# Shaping a minibinder for a RidA family protein

The target, a RidA family protein from Streptosporangiaceae: MPEGRISSGGPWEDRYGYARAVVAGPHVLVSGCTATVGGEVQHVGDAYRQTLTAFSIALDAVEKAGTTRADVVRTRMFVVNADDFDAVGKAHGEIFGDVRPACTSVQIAGLVDRRMLVEVEVEAYRAASGGGG

The starting minibinder, 66 residues long: QDFEMNEKFKKELKRIMRELKKGDKTPKIVRARSKKTGELVVVVVLLPEDDIDEVIEEVEKILEAQ

Backbone model:
Amino acid sequence: MPEGRISSGGPWEDRYGYARAVVAGPHVLVSGCTATVGGEVQHVGDAYRQTLTAFSIALDAVEKAGTTRADVVRTRMFVVNADDFDAVGKAHGEIFGDVRPACTSVQIAGLVDRRMLVEVEVEAYRAASGGGG
Amino acid sequence: QDFEMNEKFKKELKRIMRELKKGDKTPKIVRARSKKTGELVVVVVLLPEDDIDEVIEEVEKILEAQ
């Protein structure tokens, strides 16, 4: 396995050649997450809960990379319905309001499953730690 | 054992819901993992307005689908 790759165990990673997250020097780059767990889209029709869920999945990868929510420096939200921007933004603020990452939220034409209302990306920045790690 | 983990999980969800209904309006997010693989099997979002019995039923459906 290449160093610095985090897997979430999903079948799509092997099929399409991507990782859940990549550690690249100080950067932790998390692939797009939706509110999909075990192949099932959760919280259908609820962009607020989908955003909370999707970021929780992304933060799981941040933690596996040895960083924390406090290390997140960039977020992106890809929102299917323009009416959902406020719900998505509210969820983001509840997760990251004390972290204040650089944030982008844009409307897109759609996602791979019509039940998916939002996809999120996260980037964390690793401070160098001391010692023999 | 998966069954025992599910009962502990239900008890934890009920405990968190009681805290939310006491006035803590901050959403609570609970992640559950497979002990075998370490991968997420369910992510539960709890809000004060939720009915805990409906939440548990939904979680059970999600776990059964896996």

The site is a helical face of the target, flanked by loops. The binder lays two strands across target Leu52, Thr53 and Ser56, with salt bridges on either side: binder Arg31 and Arg33 meet target Asp60, and binder Asp50 meets target Arg49.

All structures here are predictions and every outcome is inferred from them, with nothing measured. Each variant carries substitutions in the binder and is compared with the reference, the best design up to that point.

## The loop between the strands

Q: What does E39D, in the loop joining the binder's strands, do?

A: Predicted affinity rises, and this variant becomes the reference. Binder Glu39 lay against target Ser8 and Gly9 and formed a salt bridge with Lys64, while the shorter Asp39 keeps only Ser8. Elsewhere, binder Ala65 meets target Glu40, and binder Val43 loses its backbone hydrogen bond to target Gln42. These contacts do not readily explain the gain.

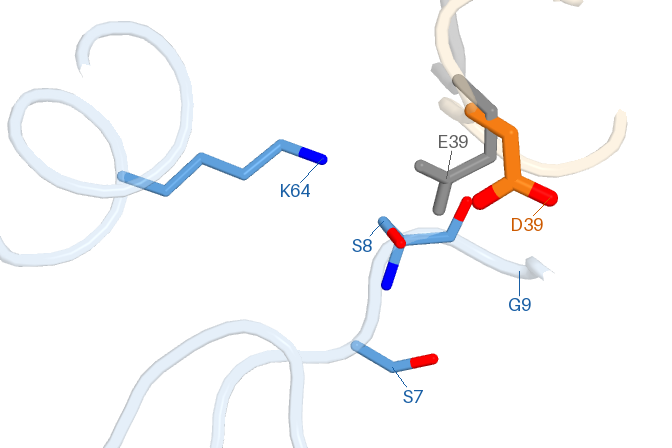
E39D with target Ser8, Gly9 and Lys64, showing the old side chain in gray, the new one in orange and target residues in blue. Throughout, dashed lines are the polar contacts of just the one model drawn; only those that persist from model to model count as bonds in the text.

Q: How does L40I in the same loop fare, together with E58K in the second helix?

A: The variant comes out far behind in the prediction, with no reliable placement on the target. Binder Leu40 had rested against target Ile57 and Asp60, while binder Glu58 had no lasting contact. The altered branching and the charge reversal arrive together, so neither can be singled out.

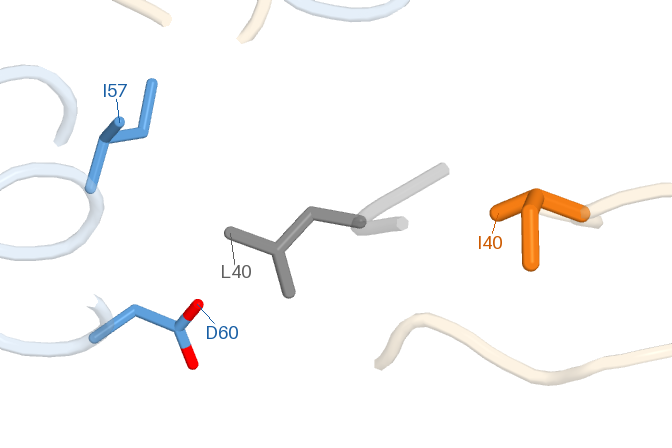
L40I with target Ile57 and Asp60, the variant overlaid on the earlier design's pose.

## The strands and their connecting loop

Q: What happens with I29M in the first strand and V59A in the second helix?

A: The modelled interaction gets stronger, and both substitutions carry forward. Binder Ile29 touched target Leu52 and Ser56; Met29 keeps Ser56 and reaches target Leu59 and Ile95. A longer, flexible side chain plausibly suits this hydrophobic patch. Binder position 59 makes no steady contact in either form, though an indirect contribution is possible.

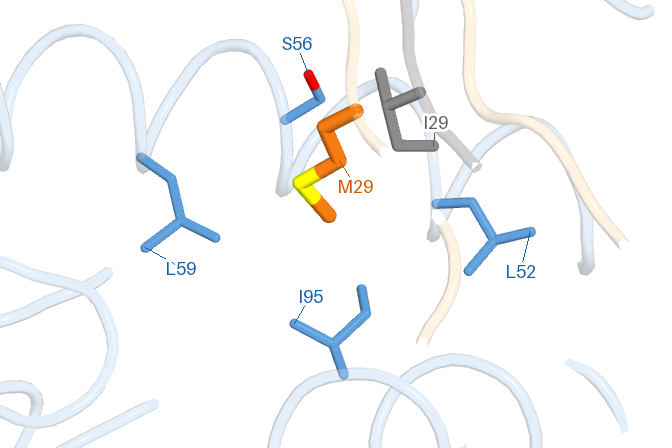
I29M with target Leu52, Ser56, Leu59 and Ile95.

Q: And V41L in the second strand, paired with E57A in the second helix?

A: Predicted affinity falls, so the reference stays. Binder residue 41 only grazes target Val37 before and after, and binder residue 57 remains off the interface. Binder Arg33 gains a salt bridge to target Glu63 and binder Gly38 a backbone hydrogen bond to target Lys64, while binder Gln66 leaves target Gly38. Extra polar contacts do not guarantee a better prediction.

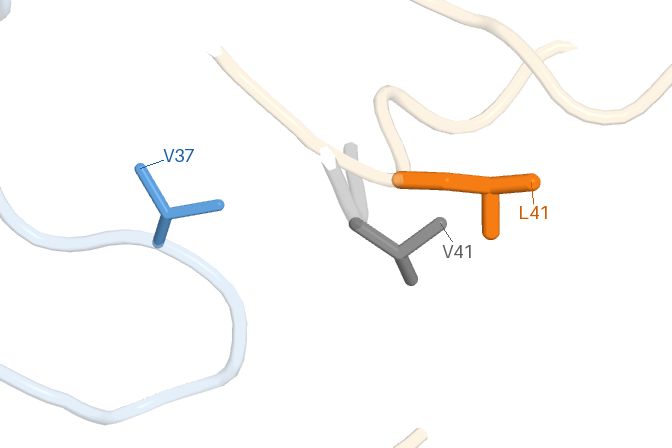
V41L beside target Val37.

Q: What does M29I do on its own?

A: This reversal comes out behind in the prediction, and Met29 is kept. Binder Ile29 regains target Leu52 but gives up Leu59 and Ile95, and binder Arg31 loses a hydrogen bond to target Ser56. With binder Ala59 still in place, the comparison isolates a benefit from methionine, probably its reach.

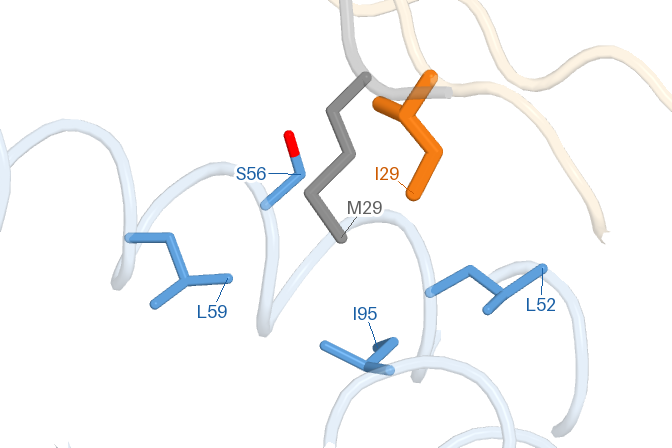
M29I with target Leu52, Ser56, Leu59 and Ile95.

Q: Back in the loop, what comes of combining D39E and L40I?

A: Predicted affinity rises, giving a new reference. Binder Asp39 had been only skimming target Ser8, Gly9 and Gly10. The longer Glu39 settles against Ser8 and Gly9 and hydrogen-bonds to the Gly9 backbone. Binder Ile40 keeps leucine's partners, target Ile57 and Asp60.

Farther away, binder Val45 picks up target His43, and binder Gln66 hydrogen-bonds to the backbone of target Val37, which binder Val43 stops touching. The new bonds may help, but the two substitutions cannot be credited separately. Since E39D helped earlier, the preferred length may depend on the surrounding sequence.

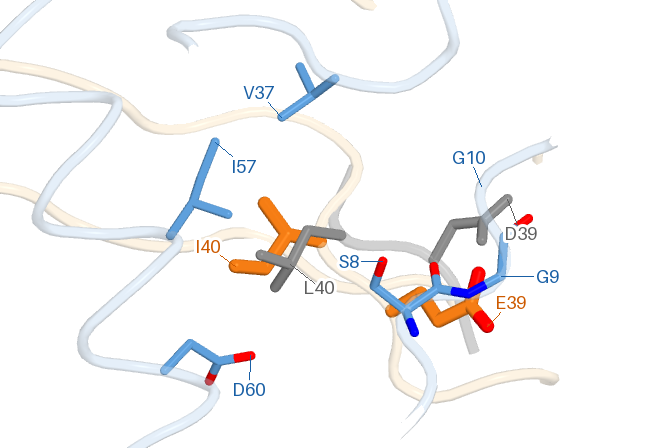
D39E and L40I with target Ser8, Gly9, Gly10, Val37, Ile57 and Asp60.

Q: How do M29I and V41L behave together, one on each strand?

A: The modelled interaction gets much weaker, and neither is kept. In this reference, binder Met29 touches target Leu52, Ser56 and Ile95, whereas Ile29 holds only Leu52. Binder Leu41 still just brushes target Val37. Binder Glu39 also loses target Ser8, and binder Gln66 loses target Gly38, suggesting a wider loosening.

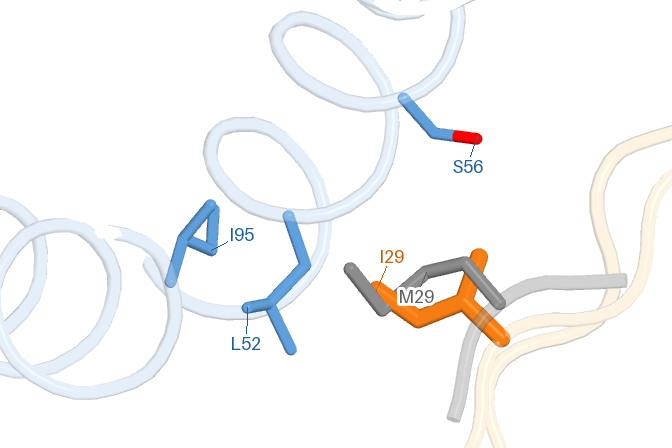
M29I with target Leu52, Ser56 and Ile95.

Q: What if M29I comes with E54D in the second helix instead?

A: Predicted affinity falls, and the reference holds. Binder Ile29 retains target Leu52 and Ser56 but misses Ile95, while binder residue 54 has no stable partner either way. New contacts appear, from binder Glu39, Ile40 and Ile62 to target Lys64, Val37 and Glu40 respectively, but apparently do not compensate.

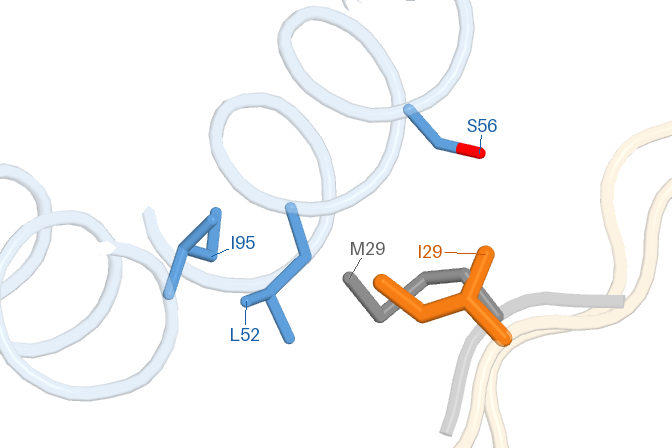
M29I alongside target Leu52, Ser56 and Ile95.

## The scaffold behind the interface

Q: What is the effect of E12N and I16L, both in the first helix?

A: Predicted affinity falls sharply, and the pair is dropped. Neither position steadily touches the target, yet binder Glu39, Val45 and Ala65 lose their respective contacts with target Ser8, His43 and Glu40. Asparagine favors helices less than glutamate does, and leucine could alter internal packing, so a disturbed scaffold is one possible cause.

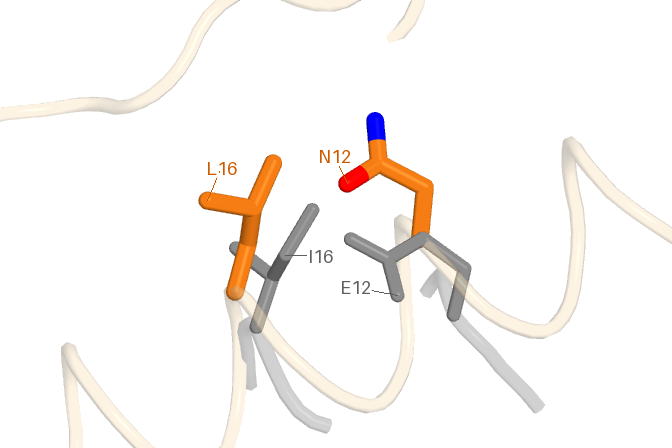
E12N and I16L, with no target residue near enough to draw.

Q: What about M5G near the binder's N-terminus, with K61R in the second helix?

A: This variant lands far behind in the prediction and is set aside. Neither position holds a target contact before or after. Glycine removes a hydrophobic side chain and frees the backbone, but the contacts leave the result unexplained.

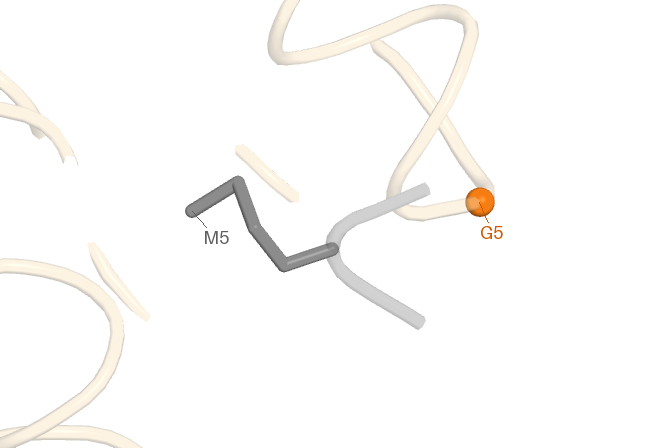
M5G, with the old binder overlaid on the new pose and no target residue close enough to draw.

## The strands across the target's helical face

Q: How does M29I alone compare with the present reference?

A: The modelled interaction gets weaker, so methionine stays. Binder Ile29 keeps target Leu52 but loses Ser56 and Ile95, although binder Ile40 gains target Val37. Isoleucine misses target Ile95 in every background tried, supporting the idea that length matters here.

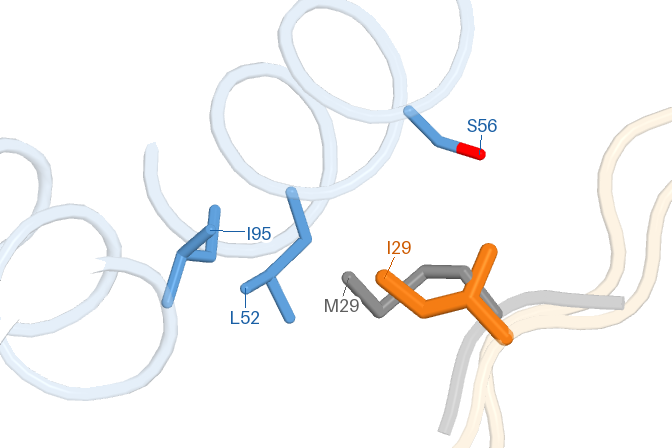
M29I near target Leu52, Ser56 and Ile95.

Q: What follows from R31H in the first strand plus E39R in the loop?

A: The pair comes out behind in the prediction and is not adopted. Binder His31 still hydrogen-bonds to target Ser56 and touches Asp60, but lacks arginine's bond to the Ser56 backbone and its salt bridge to Glu63. Binder Arg39 keeps the hydrogen bond to target Gly9 but leaves Ser8, and binder Ile40 loses target Ile57. Histidine, shorter and mostly neutral, may suit the acidic patch less well, though either substitution could be responsible.

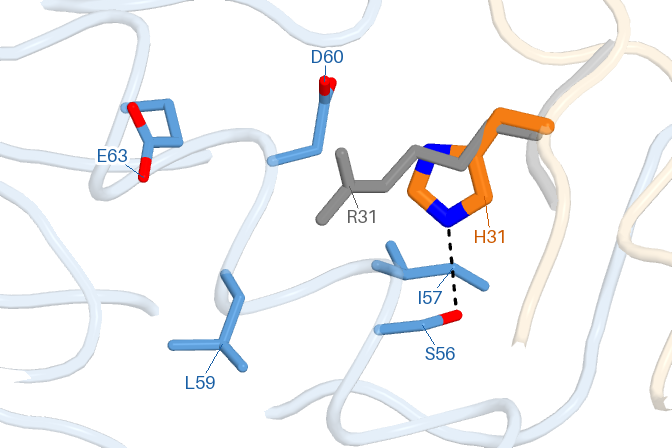
R31H with target Ser56, Ile57, Asp60 and Glu63.

Q: How does the binder respond to V43P in the second strand and A59L in the second helix?

A: Predicted affinity falls steeply, no dependable binding pose emerges, and the reference stands. Binder Val43 had nestled against target Thr53 and Ile57 and made a backbone hydrogen bond to Gln42. Proline lacks an amide hydrogen and tends to disrupt strands, making it a plausible cause. Extra bulk at binder position 59, previously off the interface, could also matter.

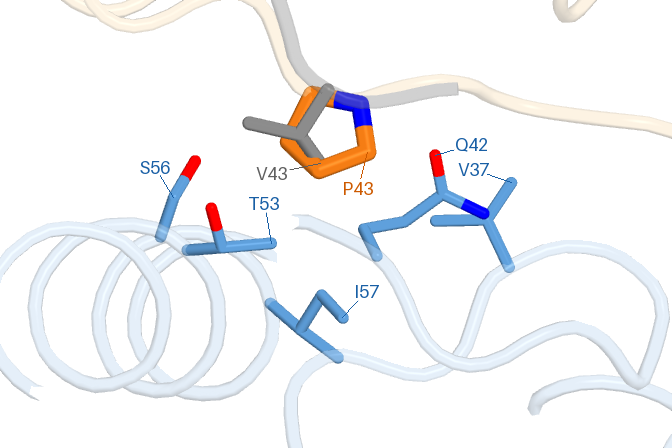
V43P with target Val37, Gln42, Thr53, Ser56 and Ile57.

Q: What does V43I do by itself?

A: The modelled interaction gets much weaker, and valine is retained. Binder Ile43 adds target Val37 and Ser56 to its neighbors Thr53 and Ile57, but the backbone hydrogen bond to target Gln42 disappears. Binder Ile40 also loses target Ile57. One extra carbon may be enough to shift how the strand sits.

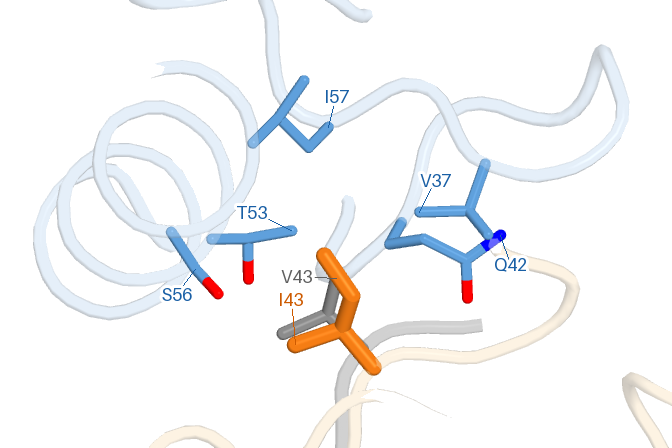
V43I with target Val37, Gln42, Thr53, Ser56 and Ile57.

Q: Where do V41E and L47V, in the second strand and the loop after it, leave the design?

A: It ends up far behind in the prediction, its position on the target uncertain, and both are discarded. Binder Leu47 had leaned on target Tyr48 and Arg49, and binder Val41 lightly touched target Val37. Valine may be too short at position 47, or a charge unwelcome at 41; this variant cannot distinguish the two.

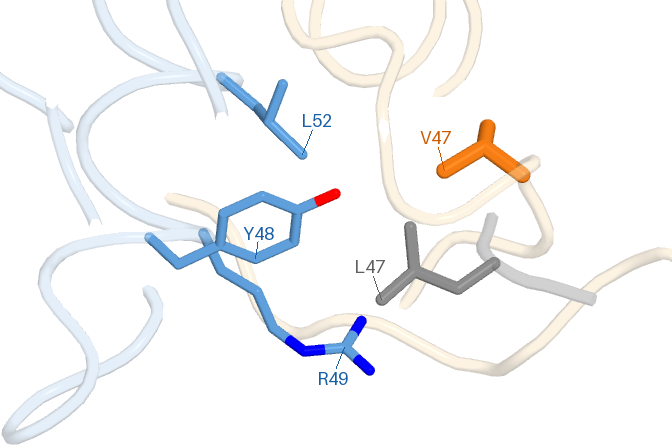
L47V with target Tyr48, Arg49 and Leu52, the variant overlaid on the earlier design's pose.

## The binder's helices and the polar rim

Q: What does E7P do in the first helix?

A: Predicted affinity falls a long way, so glutamate stays. Binder position 7 makes no steady target contact with either residue, but binder Ile40 loses target Ile57. Proline can interrupt a helix's hydrogen bonding, so the effect may travel through the fold.

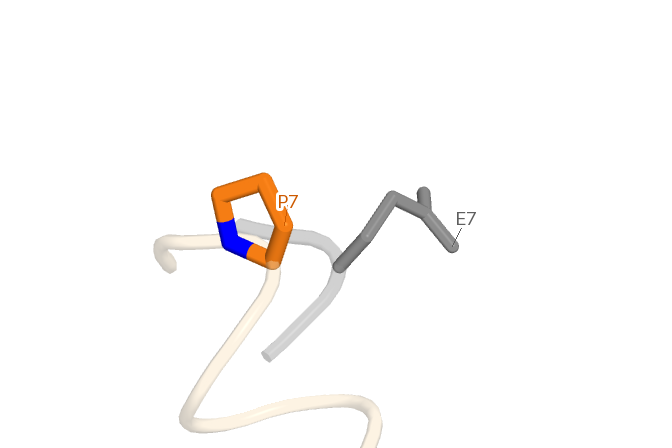
E7P, with no target residue within drawing distance.

Q: How does E39L fare in the connecting loop?

A: The modelled interaction gets weaker, and the reference is unchanged. Binder Leu39 still lies against target Ser8 and Gly9, but the hydrogen bond to the Gly9 backbone is gone. Leucine's side chain cannot supply one, which suggests that a polar group is useful here.

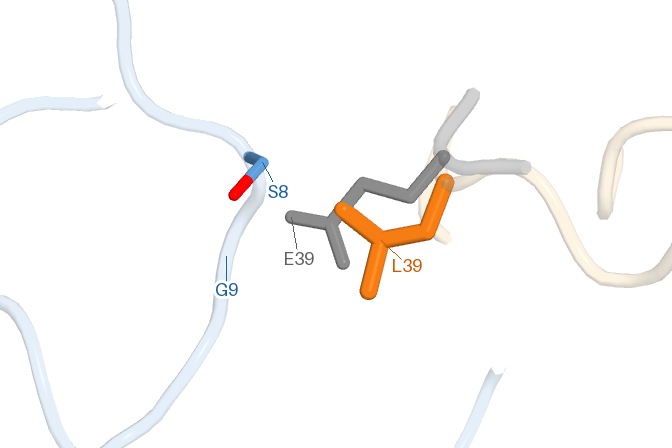
E39L beside target Ser8 and Gly9.

Q: What about T26K, in the loop before the first strand?

A: Predicted affinity is essentially unchanged, and the reference keeps threonine. Both binder residues only graze target Glu94. Lysine forms no salt bridge there, despite the opposite charge nearby.

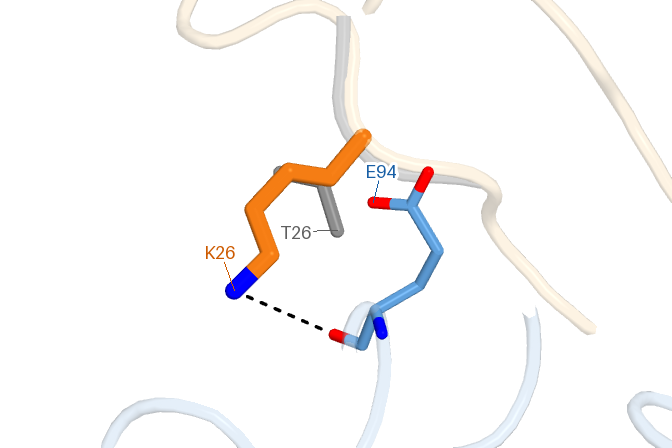
T26K beside target Glu94.

Q: What happens with R31A in the first strand and I62S in the second helix?

A: The variant comes out behind in the prediction and is not kept. Binder Ala31 loses all of arginine's contacts with target Ser56, Asp60 and Glu63, and binder Ser62 scarcely reaches target Gln42, where isoleucine had rested. Binder Val43 gains target Val37, but binder Glu39, Val45 and Gln66 lose links to target Ser8, His43 and Val37 respectively. Both substitutions trim contacting side chains, so both may contribute.

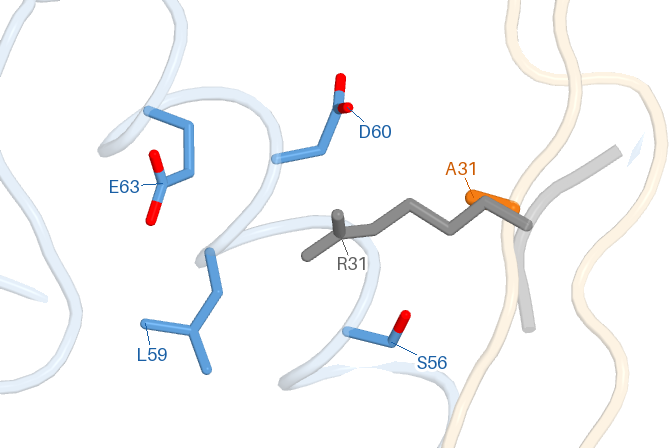
R31A with target Ser56, Leu59, Asp60 and Glu63.

## The whole interface

The best design overall is the reference established by D39E and L40I: QDFEMNEKFKKELKRIMRELKKGDKTPKMVRARSKKTGEIVVVVVLLPEDDIDEVIEEAEKILEAQ

It differs from the start by I29M, L40I and V59A, with position 39 back at glutamate. It comes out far ahead of the starting design in the prediction, and its interface is modelled with confidence.

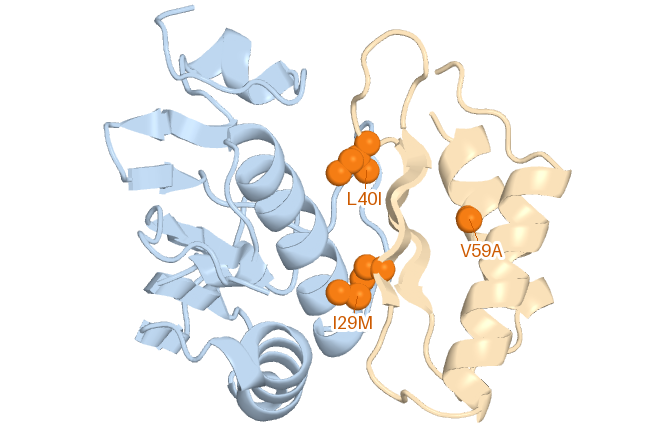
The final complex, with the target in pale blue, the binder in pale orange and the side chains changed by I29M, L40I and V59A as orange spheres.

On the binder's first strand, the predictions favor a long, flexible hydrophobic residue at position 29, where methionine spans target Leu52, Ser56 and Ile95. They also favor keeping binder Arg31 facing target Ser56, Asp60 and Glu63, although it was never changed alone. On the second strand they favor compact Val43, with its backbone bonded to target Gln42.

In the connecting loop, an acidic residue at binder position 39 does best near target Ser8 and Gly9, accompanied by a hydrophobic residue at 40 against target Ile57. Binder Leu47 covers target Tyr48 and Arg49. The salt bridges from binder Arg33 and Asp50 to target Asp60 and Arg49 persist, though no substitution tests them.

The predictions argue against isoleucine at binder positions 29 or 43, leucine at 39, and proline in the first helix or second strand. Variants that replace binder Val41 also fall behind, always with a second substitution present. Finally, the predictions favor preserving the scaffold, since several of the largest modelled losses come from positions with no steady hold on the target.